The target was a VRR-NUC domain-containing protein from a marine sediment metagenome.

Target sequence, possibly a single domain (residues unprefixed): MTEAEFATQFEGSKKTSGLFELGGWRWCHFRPAMSQKGWRTPLSGDKGLPDYIATRRRENEYRKETLFIEIKGEGGRLTLEEKDWVADLRAAGQSVHVWWPKDYQDAQEVLLANCDFDFARVKENGRLL

Starting antibody Fv (heavy chain H: and light chain L:, each numbered sequentially): VH: QVQLQESGPGLVKPSETLSLTCTVSGFPVSRIFMHWVRQAPGKGLEWLGVIVPTGNTIYNTPFTSRLTISVDTSKNQFSLKLSSVTAADTAVYYCARLGPRDSVHWGQGTLVTVSS VL: EIVLTQSPDFQSVTPKEKVTITCRASQSVYDSLHWYQQKPDQSPKLLIKYATELESGIPSRFSGSGSGTDFTLTINSLEAEDAATYYCQQNYPFPYTFGQGTKLEIK

This is the structural model for those sequences.
């Protein structure tokens, strides 16, 4: 499964809702756009920002939820810049997820959960903590 | 601890609406996914749809025009409505939790027969 | 939609023998495939979760293997109480789907 195909599971299509809509998330995807120098994400500053920011206010809760999410296709790897962003965001106390297609069940639990999940199946290396 | 119990009429006339409830004990319905699955006599299991804790629903493609799944938090119940039924809708209907991380639980099932 | 195809549809088996049932997915479901047992007039019972993980309380004669598109349920020494219908189920993408079932009978 390519990264673009995997992204459809989160964003949905005209025919199908994705995980962000099903979980009630406000979300944004930082997509490449055509520029004078080719396809580039239209951002300035340091490279490697996670592809998605998502936020949700839970009914009857005092705290809002905010997630940074990076997705990869099969065989994809984090760049050094992406690893640095993930590490720095986590050190700053942010919730950061990195998902490959094999992690889709974990993504469902994070995005569709209402705090009643059994998280006994926890990945080491920081992908669902 | 968690118990799921389906209830509703065992007989429904063709063209009418099949209506079932799933009463949940042991957990608040606001915190669980509830799946509906049916099984025609002598046939396999068929996933109908799910309601997620946000209240959003996903229906299997053949049922998108006829199926409604809902929740009543005051009664701790889920409901299923299937409109315009035919004899092909005769089945045992189950409510179920199907997330193996959350623990899998099935109701006992209730037979609904569609007959004039 | 992911179609799960089980094989065989039916098998008559001698007690104490090894039984294998296969499930093939039309697309990769990675490890998001689960096995259920259903006896007549009963609700389905989870046997194996995530392709290989034995559910608590299930006898160790049951095991699961595979990933991606090809999965196998194995009963290493069949007992009389194992006569049932077996289903694979995937929960990778919505809609969730079940295999058509495999009925095991005792000779």
């Amino acid at each position: 499964m390519t990264e673009a195909e995997f992204a459809t599971q989160f964003e949905g299509s005209k025919k199908t809702s994705g995980l962000f809509e099903l979980g009630g998330w406000r979300w944004c995807h930082f997509r490449p756009a055509m520029s004078q120098k080719g396809w580039r994400t239209p951002l300035s500053g340091d490279k490697g920002l996670p592809d998605y920011i998502a936020t949700r206010r839970r009914e009857n809760e005092y705290r809002k939820e905010t997630l940074f999410i990076e997705i990869k296709g099969e065989g994809g790897r984090l760049t050094l810049e992406e690893k640095d962003w993930v590490a720095d965001l986590r050190a700053a106390g942010q919730s950061v997820h990195v998902w490959w297609p094999k992690d889709y069940q974990d993504a469902q639990e994070v995005l569709l959960a209402n705090c009643d999940f059994d998280f006994a199946r926890v990945k080491e290396n920081g992908r669902l903590l | 601890q968690v118990q799921l119990q389906e209830s509703g009429p065992g007989l429904v006339k063709p063209s009418e609406t099949l209506s079932l409830t799933c009463t949940v004990s042991g957990f608040p319905v606001s915190r669980i996914f509830m799946h509906w699955v049916r099984q025609a006599p002598g046939k396999g299991l068929e996933w109908l749809g799910v309601i997620v804790p946000t209240g959003n629903t996903i229906y299997n493609t053949p049922f998108t025009s006829r199926l409604t799944i809902s929740v009543d938090t005051s009664k701790n119940q889920f409901s299923l409505k299937l409109s315009s039924v035919t004899a092909a809708d005769t089945a045992v209907y189950y409510c179920a939790r199907l997330g193996p991380r959350d623990s899998v639980h099935w109701g006992q099932g209730t037979l609904v027969t569609v007959s004039s | 939609e992911i179609v799960l195809t089980q094989s065989p549809d039916f098998q008559s088996v001698t007690p104490k023998e090894k039984v294998t049932i296969t499930c093939r997915a039309s697309q990769s479901v990675y490890d998001s495939l689960h096995w259920y047992q259903q006896k007549p007039d009963q609700s389905p019972k989870l046997l194996i979760k995530y392709a290989t993980e034995l559910e608590s309380g299930i006898p160790s004669r049951f095991s699961g293997s595979g990933s991606g598109t090809d999965f196998t349920l194995t009963i290493n020494s069949l007992e009389a109480e194992d006569a049932a219908t077996y289903y694979c189920q995937q929960n990778y993408p919505f809609p969730y789907t079940f295999g058509q079932g495999t009925k095991l009978e005792i000779k």

All structures and outcomes below were computed rather than measured, and real binding may differ.

## Round 1

The H:Asn56Phe + H:Arg101His + L:Tyr92Val variant was predicted to bind less tightly than the starting design, which remained the baseline. H:Asn56 had hydrogen-bonded to the backbone of Glu21 and Leu22, H:Arg101 had formed salt bridges with Asp106 and Glu109, and L:Tyr92 had rested against Met1, Pro101 and Tyr104. The variant could not be placed reliably, so the cost of removing the amide, the charge and the aromatic ring could only be inferred.

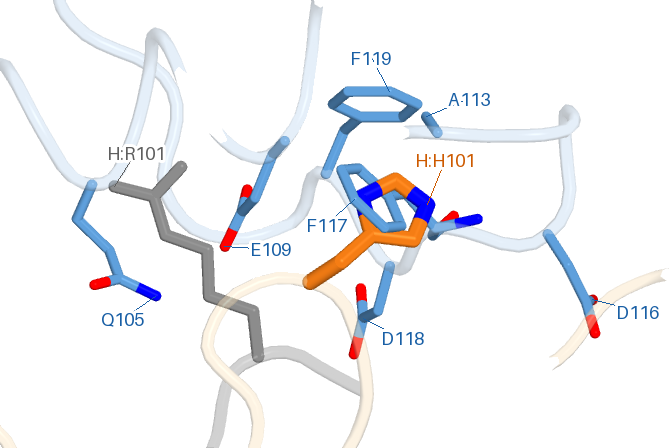
H:Arg101His superposed near Gln105 and Glu109, with the old side chain gray, the new one orange and target residues blue. Only one of the repeated predictions is pictured each time, with dashes for its possible hydrogen bonds; only those that persist from model to model count as bonds in the text.

## Round 2

The binder bearing H:Arg101Leu + L:Asn91Leu was modelled as engaging the target far more tightly and became the baseline. In CDR-H3, H:Leu101 traded the salt bridges for packing against Glu109 and Leu112, and removed a positive charge from beside Arg121. L:Leu91 gave up a hydrogen bond to Gln105 and made no lasting contact.

The binder also shifted, bringing H:Val52 against Leu22 and moving H:Pro53 from Asn114 to Cys115, with a backbone hydrogen bond to Phe117. H:Asn56 lost its bond to Leu22. The new nonpolar packing may have outweighed the polar losses, but neither substitution was tested alone.

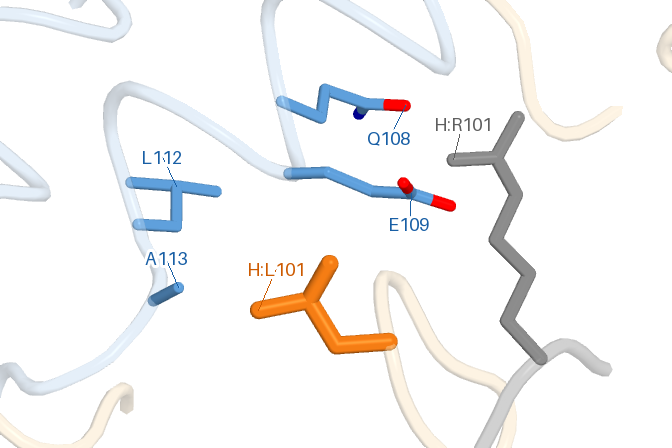
H:Arg101Leu superposed near Glu109 and Leu112.

## Round 3

H:Ile32Asp + H:Leu101Arg appeared to hurt predicted binding severely and was not retained. H:Ile32 had made no steady target contact, whereas H:Leu101 had lain against Glu109 and Leu112. Both substitutions replaced hydrocarbon with charge, but no dependable arrangement emerged to show how this mattered.

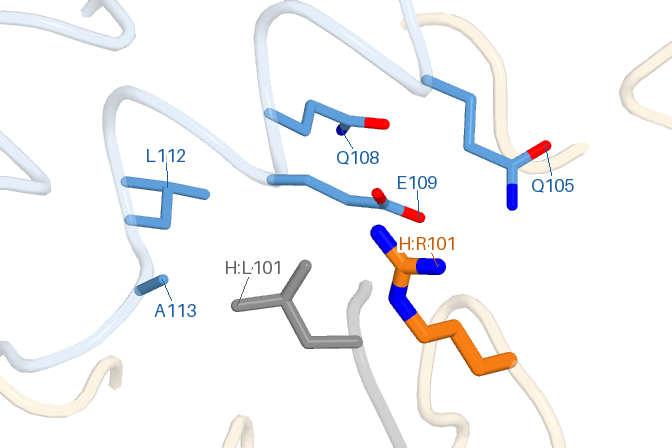
H:Leu101Arg superposed near Gln108, Glu109 and Leu112.

## Round 4

Introducing H:Thr54Ala + H:Leu101Arg lowered computed binding, and the baseline stood. In CDR-H2, H:Ala54 still met Gly23 but lacked the hydroxyl that had bonded to the Leu22 backbone. H:Arg101 kept contact with Glu109 but not Leu112, and formed no salt bridge. The binder moved, losing the H:Val52 and H:Pro53 contacts acquired in round 2. Any of these losses could have contributed.

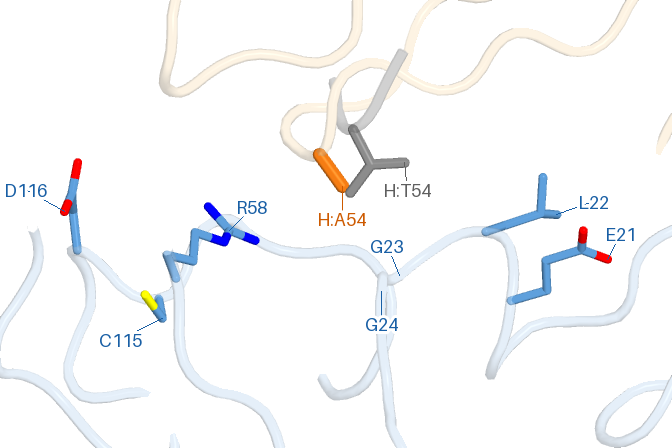
H:Thr54Ala beside Leu22, Gly23 and Cys115.

## Round 5

Variant H:Ile32Asp + H:Thr54Ala was predicted to be strongly affinity-lowering and was set aside. Its position on the target was uncertain. Alanine could not supply the side-chain hydrogen bond of H:Thr54, a plausible cost, while H:Ile32 had no steady contact to lose.

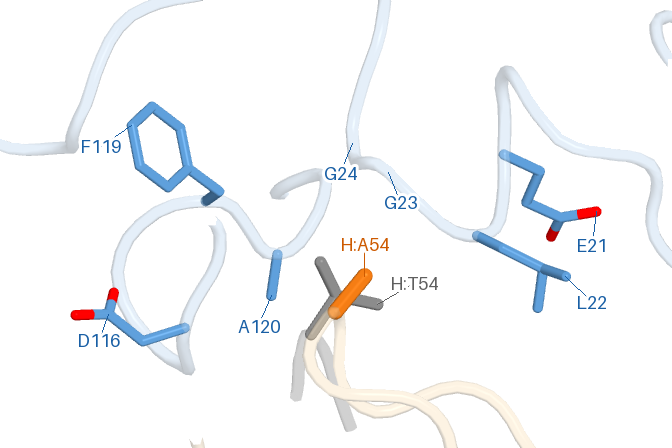
H:Thr54Ala superposed near Glu21, Leu22 and Gly23.

## Round 6

Once H:Ile32Asp + H:Thr54Ala + H:Leu101Arg was made, the modelled interaction was greatly undermined, leaving the baseline unchanged. No reliable complex was obtained. The combination removed both the hydroxyl directed at Leu22 and the leucine beside Leu112, and the result agreed with those for its constituent pairs.

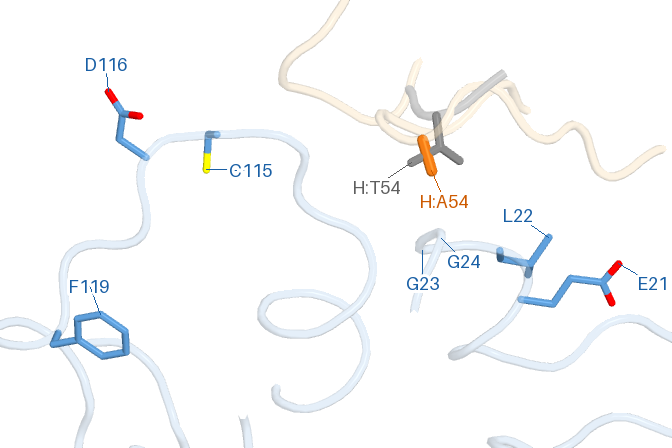
H:Thr54Ala with Leu22, Gly23 and Cys115.

## Round 7

Taken as a whole, the H:Ile32Asp + H:Thr54Ala + L:Leu91Asn variant was expected to bind less tightly than the baseline and was dropped. In a shifted complex, H:Ala54 left Leu22 and Gly23 and formed a backbone hydrogen bond with Leu112. H:Asp32 found no steady partner, and L:Asn91 only grazed Gln105 and Gln108. H:Asn56 regained its bond to Leu22, but this apparently did not offset the displacement of H:Val52, H:Pro53 and H:Ala54.

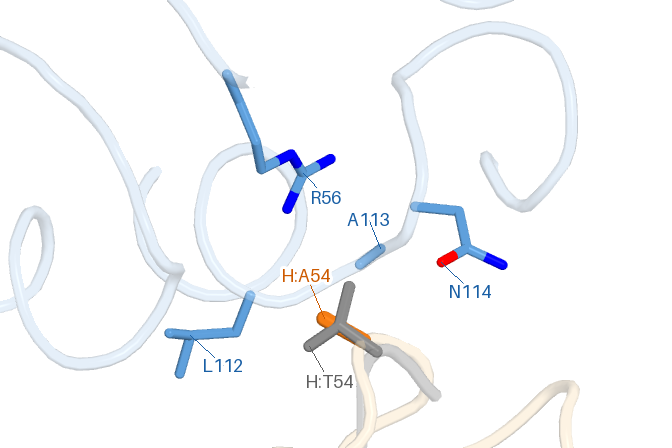
H:Thr54Ala superposed near Leu112, Ala113 and Asn114.

## Round 8

The binder bearing H:Thr54Ala + L:Tyr50His was predicted to engage the target far less tightly and was not carried forward. L:Tyr50 had lain against Gln105, and the smaller, more polar histidine may have covered it less well. The H:Thr54 hydroxyl was also absent, and the variant's placement was too uncertain to show what replaced either contact.

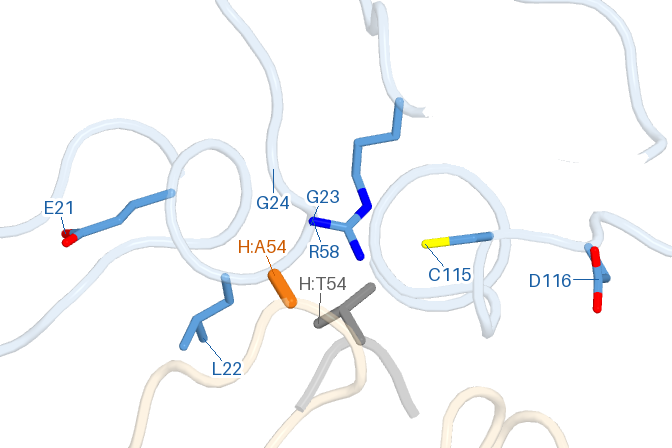
H:Thr54Ala alongside Glu21, Leu22 and Gly23.

## Round 9

H:Ile32Asp + H:Leu101Arg + L:Pro93Ile seemed to hurt modelled binding, so the baseline was kept. Where L:Pro93 had only brushed Gln9, isoleucine packed against both Gln9 and Tyr104. H:Arg101 exchanged the leucine's contacts for a salt bridge with Asp106 but approached the like charges of Lys123 and Arg127, while H:Asp32 remained unengaged. Repulsion, or loss of the round 2 contacts as the binder moved, may have outweighed the gains.

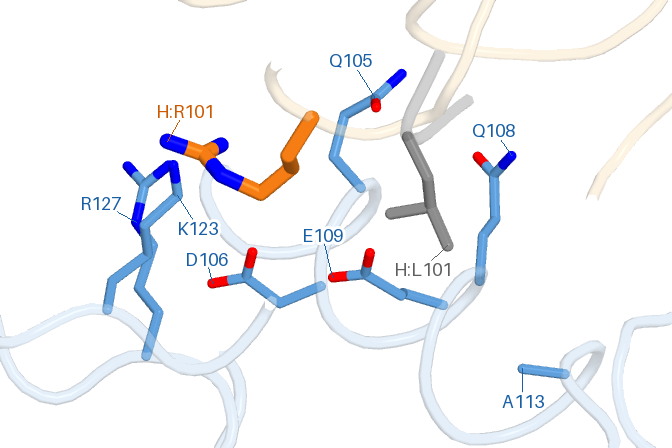
H:Leu101Arg among Asp106, Glu109, Lys123 and Arg127.

## Round 10

Introducing H:Pro100Tyr + L:Tyr30Glu sharply lowered predicted binding, and the pair was discarded. H:Pro100 had contacted Gln108, while L:Tyr30 had covered Met1, Pro101 and Lys102 and hydrogen-bonded to Glu74. The new geometry was unresolved. Glutamate might have been repelled by Glu74, and replacing proline with a bulky tyrosine might have reshaped CDR-H3.

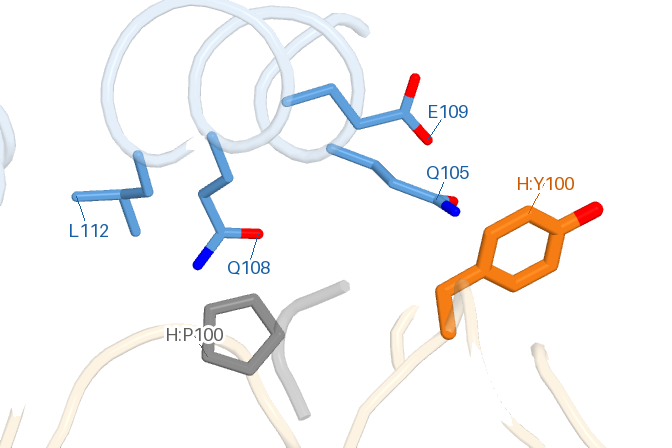
H:Pro100Tyr superposed near Gln105, Gln108 and Glu109.

## Round 11

Variant L:Tyr50His + L:Pro93Asp was computed to be affinity-lowering and was not adopted. L:His50 kept only marginal contact with Gln105, although L:Asp93 hydrogen-bonded to Gln9 and touched Tyr104. The binder shifted so that H:Pro53 and H:Thr54 met Tyr62, and the round 2 contacts of H:Val52 and H:Pro53 disappeared. The new polar contacts apparently did not compensate.

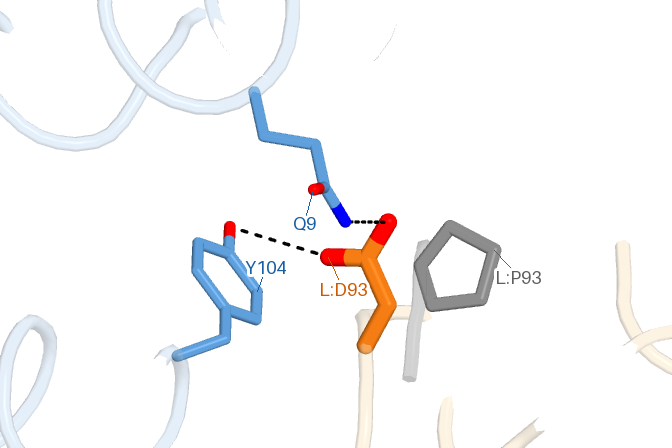
L:Pro93Asp beside Gln9 and Tyr104.

## Round 12

Once H:Leu101Ile + L:Tyr30Trp + L:Phe94Tyr was made, the predicted interaction was much weakened, and the baseline stayed. Although conservative, each substitution altered a contacting residue. Isoleucine branched differently from the leucine beside Leu112, tryptophan lacked the hydroxyl that had reached Glu74, and tyrosine added a polar group to the ring facing Leu22. Without a trustworthy complex, these remained only possible causes.

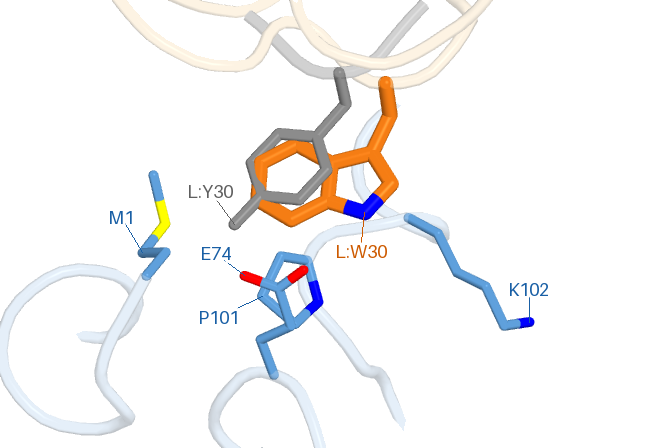
L:Tyr30Trp with Met1, Glu74, Pro101 and Lys102.

## Round 13

Taken together, H:Ser30Tyr + H:Val52Tyr gave a variant expected to bind far less tightly than the baseline, which was retained. H:Ser30 had skimmed Cys115, Asp116 and Phe117, and H:Val52 had sat against Leu22. No well-defined binding mode was found, possibly because one or both sites lacked room for an aromatic ring.

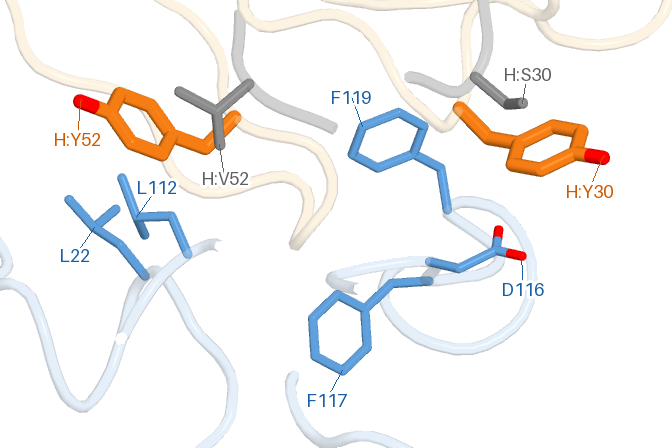
H:Ser30Tyr + H:Val52Tyr near Leu22, Leu112, Asp116 and Phe117.

## Round 14

The binder bearing H:Ser30Tyr + H:Pro100Ala engaged the target far less tightly in the prediction and was rejected. It too could not be positioned with confidence. Tyrosine may have crowded the target loop around Cys115, while alanine may have loosened CDR-H3 and reduced contact with Gln108.

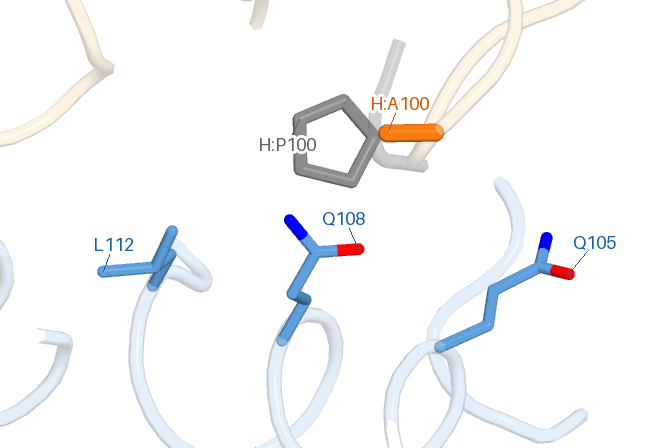
H:Pro100Ala beside Gln105, Gln108 and Leu112.

## Round 15

H:Ile58Val + H:Leu101Arg + L:Pro93Ile appeared to help predicted binding, and this variant became the baseline. The shorter H:Val58 preserved contact with Leu22. H:Arg101 left Leu112, lay along Gln105 and Glu109, and formed a salt bridge with Asp106, while L:Ile93 again reached Gln9 and Tyr104. A shift removed the round 2 contacts of H:Val52 and H:Pro53, but restored the bond from H:Asn56 to Leu22 and brought L:Leu91 onto Gln105.

This variant differed from that of round 9 only at H:32 and H:58, yet its arginine avoided close like charges. The value of that arginine therefore probably depended on how the whole binder sat.

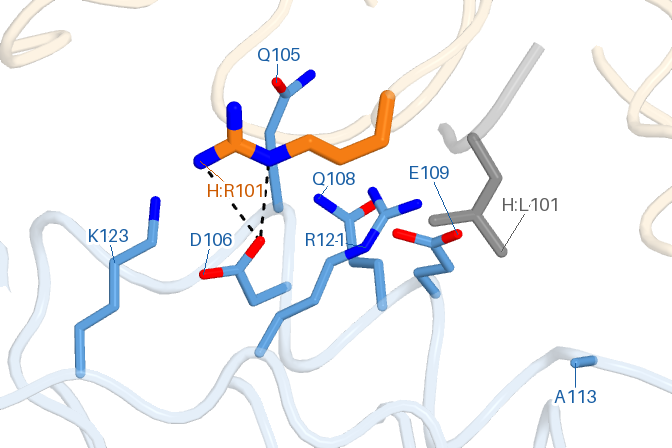
H:Leu101Arg with Gln105, Asp106 and Glu109.

## Round 16

Introducing H:Ile32Asp + L:Leu91Asn raised computed binding over the round 15 baseline, and both substitutions were kept. H:Asp32 made slight contact with Ala113, where isoleucine had had no steady partner. L:Asn91 remained against Gln105, and its backbone hydrogen bond moved from Gln105 to Gln108.

Nearby, H:Arg31 gained a backbone hydrogen bond with Asn114, and H:Phe33 met Gln108 and Glu109. Packing was lost between H:Pro100 and Gln108, H:Arg101 and Gln105, and L:Ile93 and Tyr104. The benefit may have arisen indirectly through better seating of CDR-H1, and it seemed to depend on context, since both substitutions had appeared in the less favorable round 7 variant.

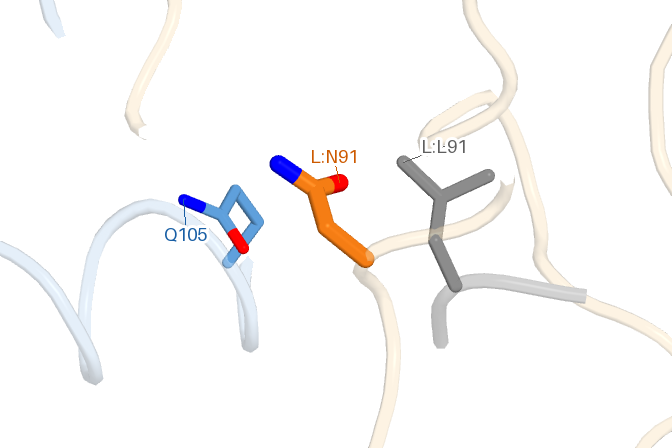
L:Leu91Asn beside Gln105.

## Overall design and target preferences

The round 16 variant ranked best overall, with a confidently modelled interface and far better predicted binding than the start. Because H:Arg101 and L:Asn91 had reverted, its net difference was H:Ile32Asp + H:Ile58Val + L:Pro93Ile.

Final sequence: VH: QVQLQESGPGLVKPSETLSLTCTVSGFPVSRDFMHWVRQAPGKGLEWLGVIVPTGNTVYNTPFTSRLTISVDTSKNQFSLKLSSVTAADTAVYYCARLGPRDSVHWGQGTLVTVSS VL: EIVLTQSPDFQSVTPKEKVTITCRASQSVYDSLHWYQQKPDQSPKLLIKYATELESGIPSRFSGSGSGTDFTLTINSLEAEDAATYYCQQNYIFPYTFGQGTKLEIK

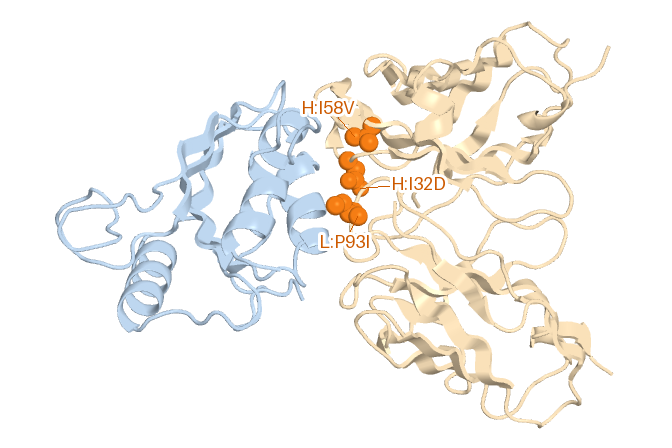
The final complex, with the target pale blue, the binder pale orange and side chains differing from the start as orange spheres.

The predictions favored small hydrogen-bonding side chains, H:Thr54 and H:Asn56, against the target backbone at Glu21 and Leu22. They also favored nonpolar cover for Leu22 and Leu112, supplied by H:Phe33, H:Val52, H:Val58 and L:Phe94, while the backbone of H:Ser30 and H:Arg31 held Asn114. Light-chain tyrosines contributed ring packing and hydrogen bonds, with L:Tyr30 at Glu74, Pro101 and Lys102, L:Tyr50 at Gln105, L:Tyr92 at Pro101 and Tyr104, and L:Tyr96 at Gln108. Salt bridges joined H:Arg101 to Asp106 and L:Asp31 to Arg127, although the two arginines remained close.

Preferences at H:32, H:101 and L:91 varied with the surrounding sequence, and both hydrophobic and polar or charged residues appeared in improved variants. The predictions disfavored combinations that removed the H:Thr54 hydroxyl, replaced H:Pro100 or the tyrosines at L:30, L:50 or L:92, or placed large rings at H:30, H:52 or H:56. Every round changed several residues, so these preferences applied to combinations more securely than to any single substitution.